# Fitting a nanobody to the helical face of NusB

The surface we are looking at was modelled on NusB, a transcription antitermination protein, here from Planctomycetota. It was mostly helical, with aromatic and aliphatic side chains set among polar ones and loops along its edges.

The target sequence: MKSIYRARRLTLQAMFCLDAQGNRVWNLIEEFISDSGESPEVISAARKFTREAFDNRAECDAILTRHAKHWDLNRLAMVDRNILRLAVQELRAGETPFKVIVTEAIKLAKEFSSAEAPRFINGILDAVAKEIRGETSKDDADNEIIDDLADTEDEIITDEED

The starting nanobody: QVQLQESGGGLVQAGGSLRLSCAASGTISNVLLSGWYRQAPGKQREWVAGIFDNGTTFYADFVKGRFTISRDNAKNTVFLQMNSLKPEDTAVYYCNRLEYTGDGPGNPWGKGTQVTVSS

Structure prediction before any mutation:
Amino acid sequence: MKSIYRARRLTLQAMFCLDAQGNRVWNLIEEFISDSGESPEVISAARKFTREAFDNRAECDAILTRHAKHWDLNRLAMVDRNILRLAVQELRAGETPFKVIVTEAIKLAKEFSSAEAPRFINGILDAVAKEIRGETSKDDADNEIIDDLADTEDEIITDEED
Amino acid sequence: QVQLQESGGGLVQAGGSLRLSCAASGTISNVLLSGWYRQAPGKQREWVAGIFDNGTTFYADFVKGRFTISRDNAKNTVFLQMNSLKPEDTAVYYCNRLEYTGDGPGNPWGKGTQVTVSS
Repeated sequence: MKSIYRARRLTLQAMFCLDAQGNRVWNLIEEFISDSGESPEVISAARKFTREAFDNRAECDAILTRHAKHWDLNRLAMVDRNILRLAVQELRAGETPFKVIVTEAIKLAKEFSSAEAPRFINGILDAVAKEIRGETSKDDADNEIIDDLADTEDEIITDEED
Repeated sequence: QVQLQESGGGLVQAGGSLRLSCAASGTISNVLLSGWYRQAPGKQREWVAGIFDNGTTFYADFVKGRFTISRDNAKNTVFLQMNSLKPEDTAVYYCNRLEYTGDGPGNPWGKGTQVTVSS
């Protein structure tokens, strides 16, 4: 799964830049992705993810805000906010299984954010996934996302060669 | 914690050159992007050039081919070589950087360094 993480990693870096600097730096992040040294497949995926997450940012933020009972999107660490925006856009696009989306968001949080961020992000994405897929609010689906978090921790314990 | 200090500005005739430096001090963290901006009197601050942690560089169209950004990671210093200067390049030049640390936006703006290009 190295390619899917690398594309999302580049996308997070690009989105972080756009969030911090405004869309005036669009050409900058396109050069950053193109010159990253990643494979053409990874570069192509990162460009697509970045465009889609940026273009749909307002819709993703609206969804996230509906689930913000005890937090505020604009007061999150900027890296956490952009991990969530990417993941929500991927959930909305429906092209990637939700287990993969959540697992990759957790990996990004473990690499770039605080020790508390993985659990926080997992909880939010579980709720958002239920809303997007139109599932009822019964308890019977909660274990699947918790199981993904455990699997992600196992994967991260080992140093992986890229 | 991190302090940025711009230097190397001055007065130069059109067609001349200057080399700006941006030294960082204090606690060093992972930096995604270092950049140069400029602001002329009565105008908005605008992007000039940037360099990512992987060495990728970017330039605004109005400086392309004339300015070169570079970095010395051992000294935690970013440079802007400015050649073929024009009166339109007259501005205060600022550096800034964007860090991953989870704390949000990049560093506060410094005081900058004045560049004045006479005709």

Every structure and every effect on binding here came from computation, not experiment. Residues are numbered sequentially along each chain, not by an antibody convention.

## The CDR2 and CDR3 loops

We began with Phe52→Gln + Phe58→Ser in the binder's CDR2. The starting design had no reliable pose, so neither phenylalanine had known partners. This candidate was predicted to bind less favorably than the start. It too failed to settle, leaving no contacts to explain the loss.

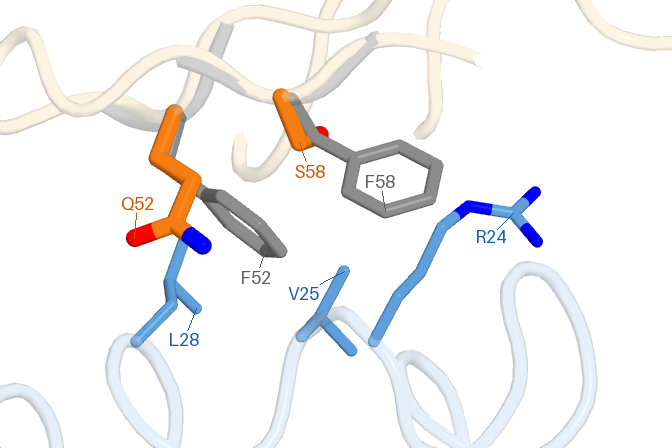
Phe52→Gln + Phe58→Ser near target Arg24, Val25 and Leu28, with the old binder laid onto the new pose (old side chains gray, new ones orange, target residues blue). In every panel, a dashed line is a polar contact in that particular model; the description keeps to bonds found in a majority of the models.

Next came Asp103→Pro + Gly104→Pro in CDR3, again at positions without known partners. Applied to the start, the pair was predicted to favor binding, and it became the best design so far. A defined pose emerged, though neither proline held a steady target contact. Proline restricts the backbone, so the pair may have steadied the loop.

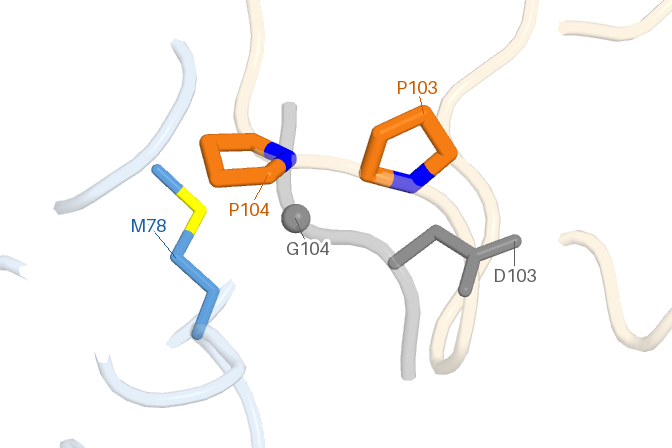
Asp103→Pro + Gly104→Pro, with target Met78.

Thr101→Gly removed a binder side chain that only grazed target Phe112 and Ser113. In the model, this left the binder worse at binding. The pose became uncertain, which such faint contacts do not explain.

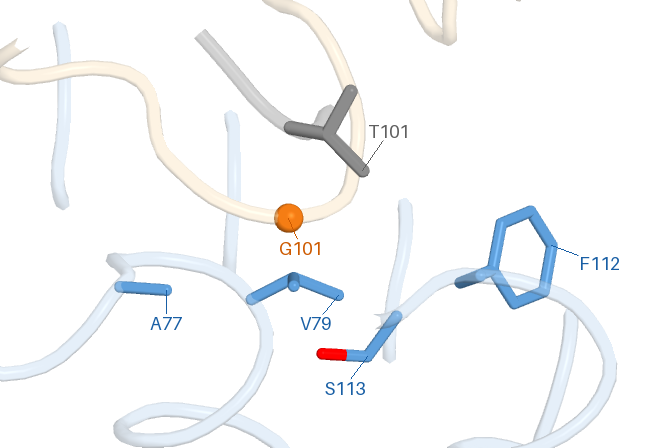
Thr101→Gly, with target Ala77, Val79, Phe112 and Ser113.

## Around target Gln13, Phe32 and Phe112

Asn54→Thr + Tyr100→Leu changed both loops. Binder Asn54 had rested on target Phe32, while Tyr100 hydrogen-bonded to target Gln13 and packed against it and Phe112. Carrying both mutations, the binder was expected to attach far less firmly. No dependable pose remained, and either change could have been responsible.

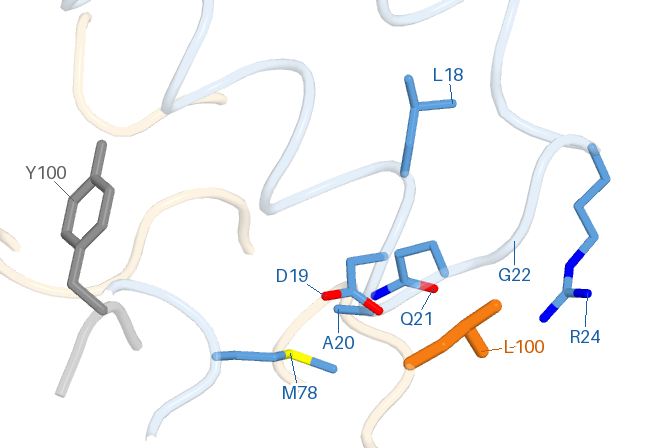
Tyr100→Leu in the variant laid onto the earlier pose, with target Leu18 through Gly22, Arg24 and Met78.

Phe52→Trp + Tyr100→Met replaced that tyrosine again, along with a binder ring lying against target Cys17 and Phe32. The simulated complex was less favorable than that of the best design so far. Trp52 kept those partners and added Ile29, while Met100 lay against Leu12, Phe16, Val79 and Phe112. The extra nonpolar contact perhaps could not repay the lost hydrogen bond to Gln13.

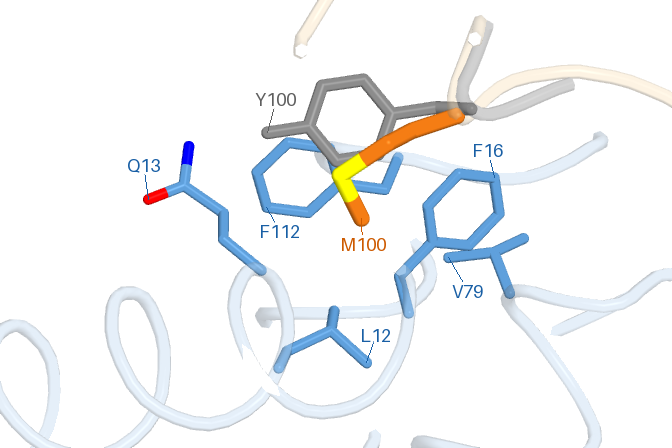
Tyr100→Met, with target Leu12, Gln13, Phe16, Val79 and Phe112.

Tyr100→Phe removed just the hydroxyl from the binder ring that met target Gln13 and Phe112. This mutation was computed to disfavor binding, and the pose was no longer secure. Since the ring remained, we can infer that the hydroxyl mattered, probably through its bond to Gln13.

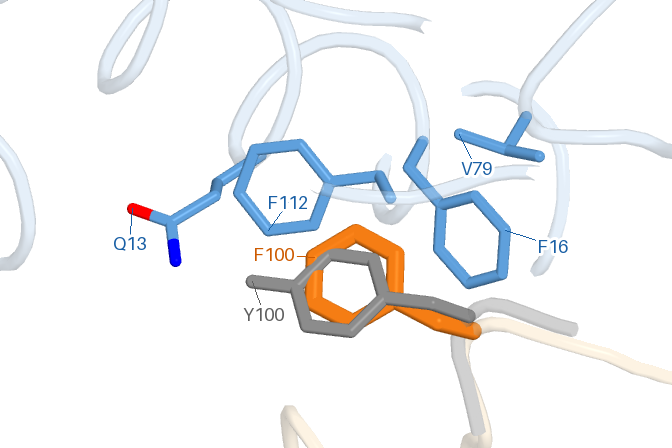
Tyr100→Phe, with target Gln13, Phe16, Val79 and Phe112.

Asp53→Asn + Glu99→Met neutralized two binder acids. Asp53 had hydrogen-bonded to target Gln13, and Glu99 had brushed Phe16. The modelled binder appeared worse at binding, with no settled pose. An amide may have been a poorer partner for Gln13, but the two mutations were not separated.

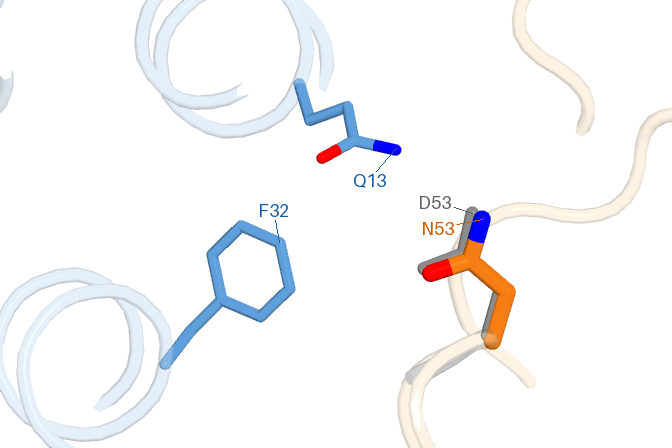
Asp53→Asn in the variant laid onto the earlier pose, with target Gln13 and Phe32.

Asn54→Asp put a charge on the binder residue that leaned on target Phe32. The candidate was predicted to hold on much less firmly, and it found no reliable placement. A carboxylate may have been unwelcome beside an aromatic ring and near the target's acidic Asp35.

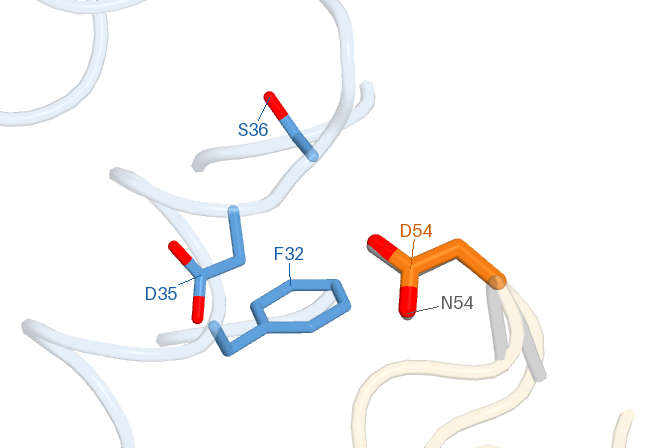
Asn54→Asp in the variant laid onto the earlier pose, with target Phe32, Asp35 and Ser36.

## The helix bearing target Phe16

Leu32→Phe + Tyr100→Glu enlarged a CDR1 residue nestled against target Gln13, Phe16 and Cys17, and swapped the tyrosine at Gln13 and Phe112 for an acid. The candidate was computed to bind far less favorably, and it had no defined pose. Crowding at position 32 and a charge beside Phe112 were both plausible causes.

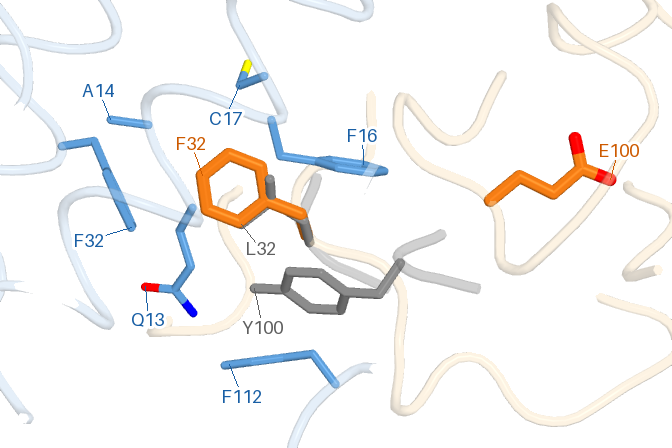
Leu32→Phe + Tyr100→Glu in the variant laid onto the earlier pose, with target Gln13, Ala14, Phe16, Cys17, Phe32 and Phe112.

Leu98→Tyr enlarged the CDR3 side chain sitting on target Phe16, Cys17 and Ala20. It was predicted to disfavor binding. The tyrosine met Phe16, Ala20 and Met78 and hydrogen-bonded to Ala20's backbone, but the pose shifted. Binder Leu33, Tyr37 and Trp47 gained contacts with target Cys17, Gln21 and Val25, respectively, while binder Leu32 and Tyr100 both lost Gln13. The larger ring probably displaced the binder from that glutamine.

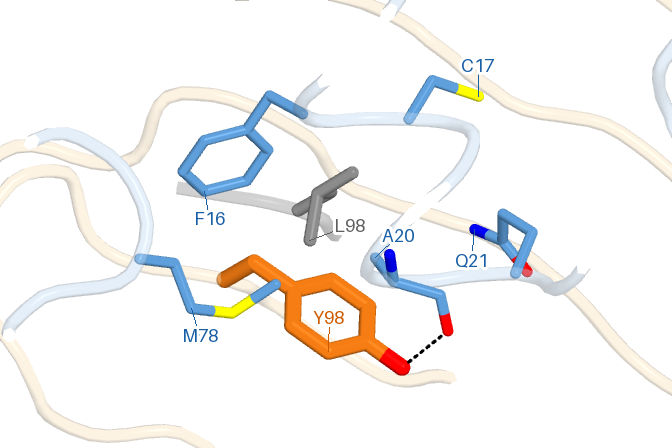
Leu98→Tyr, with target Phe16, Cys17, Ala20, Gln21 and Met78.

## CDR3 beside target Phe112 and Met78

Thr101→Val exchanged a hydroxyl for a methyl where the binder skimmed target Phe112 and Ser113. In the model, the binder became much worse at binding and lost its defined pose. Valine and glycine both lack the hydroxyl, which may have supported the loop, though the contacts did not show this.

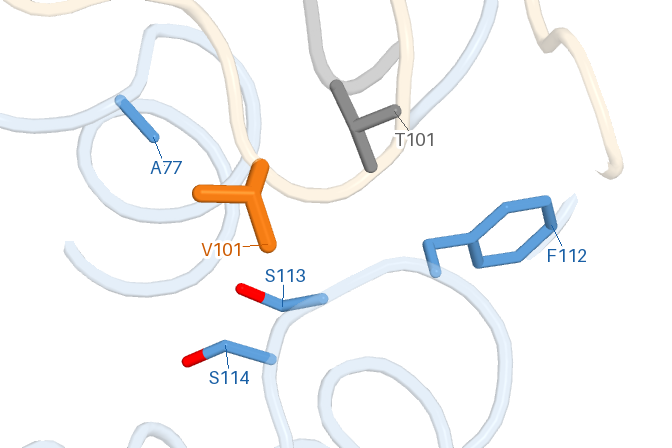
Thr101→Val, with target Ala77, Phe112, Ser113 and Ser114.

Tyr100→Val + Pro105→Trp altered the binder's link to target Gln13 and Phe112, plus a proline in glancing contact with Met78. This candidate was expected to attach far less firmly, and its placement was uncertain. Valine could not supply tyrosine's side-chain hydrogen bond, and losing the proline may also have loosened the loop.

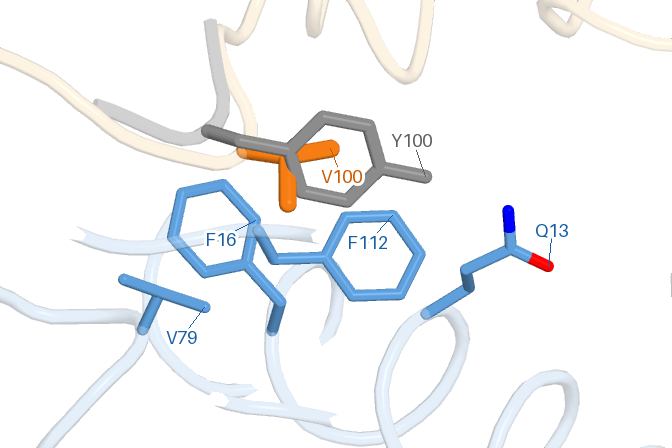
Tyr100→Val in the variant laid onto the earlier pose, with target Gln13, Phe16, Val79 and Phe112.

## The helix bearing target Leu28 and Asp35

Phe58→Leu + Tyr100→Leu replaced two binder rings, one on target Leu28 and the other at Gln13 and Phe112. Simulated binding was much less favorable, with no trustworthy pose. That fitted the other losses of Tyr100, without telling us what Leu58 did alone.

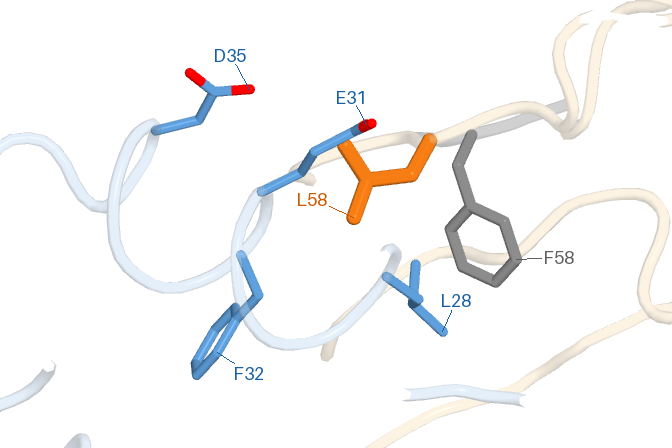
Phe58→Leu, with target Leu28, Glu31, Phe32 and Asp35.

Thr56→Arg + Phe58→Leu changed the CDR2 residues resting on target Asp35 and Leu28, respectively. The pair was computed to favor binding and was carried forward as the best design so far. Arg56 hydrogen-bonded to the backbone of Phe32 and Asp35 and packed against Phe32 and Ser36, while Leu58 spread across Leu28, Glu31 and Phe32. Binder Tyr37 and Trp109 also gained contacts with target Arg24 and Gln21, respectively. Arginine's reach and positive charge plausibly suited this acidic helix end, though neither mutation could take the credit alone.

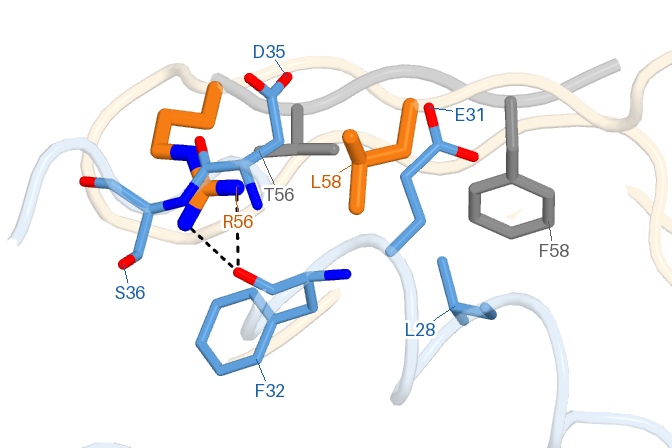
Thr56→Arg + Phe58→Leu, with target Leu28, Glu31, Phe32, Asp35 and Ser36.

## The tip of CDR3

Gly102→Leu added a side chain where the binder had no lasting target contact. In the model, it left the binder better at binding, and it was kept. Leu102 formed a backbone-to-backbone hydrogen bond with target Met78. Binder Tyr100 made another with target Val79 and packed against it, and binder Pro103 reached target Arg75. Leucine probably acted by restricting the loop's shape, since its own contact was through the backbone.

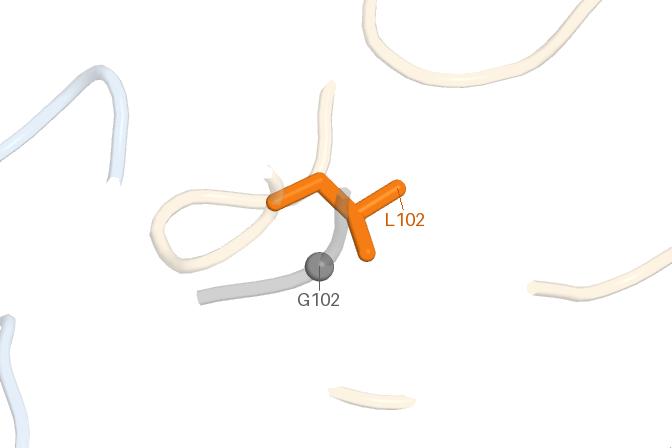
Gly102→Leu, with no target residue close enough to be drawn.

## The whole interface

The best design overall carried Thr56→Arg + Phe58→Leu + Gly102→Leu + Asp103→Pro + Gly104→Pro. Its predicted binding was far better than the start's, and its interface was modelled with confidence.

Its sequence: QVQLQESGGGLVQAGGSLRLSCAASGTISNVLLSGWYRQAPGKQREWVAGIFDNGRTLYADFVKGRFTISRDNAKNTVFLQMNSLKPEDTAVYYCNRLEYTLPPPGNPWGKGTQVTVSS

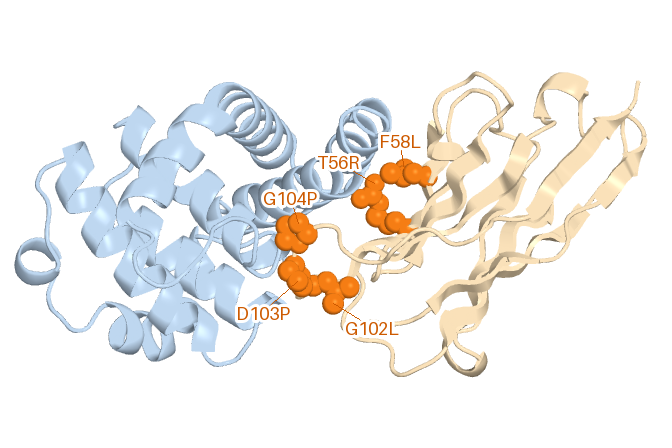
The final complex, with the target pale blue, the binder pale orange and side chains that differ from the start as orange spheres.

So what did this target want? The predictions favored tyrosine at binder position 100, bonding to target Gln13 and packing on Val79 and Phe112. They favored leucines at 32 and 98 against the Phe16 helix, and nonpolar Phe52 and Leu58 over target Leu28 and Phe32, with Arg56 bonding to the nearby backbone. At the CDR3 tip, they favored Leu102, Pro103 and Pro104, a presumably stiff stretch lying along target Asn74, Arg75, Met78 and Arg81.

The binder's framework also contributed, although it was never varied. Tyr37 and Trp109 met target Gln21, Arg45's backbone bonded to Arg24, Trp47 covered Val25 and Leu28, and Lys64 formed a salt bridge with Glu31.

The predictions argued against replacing binder Tyr100, even with phenylalanine, and against glycine or valine at 101, aspartate at 54, or a bulky tyrosine at 98.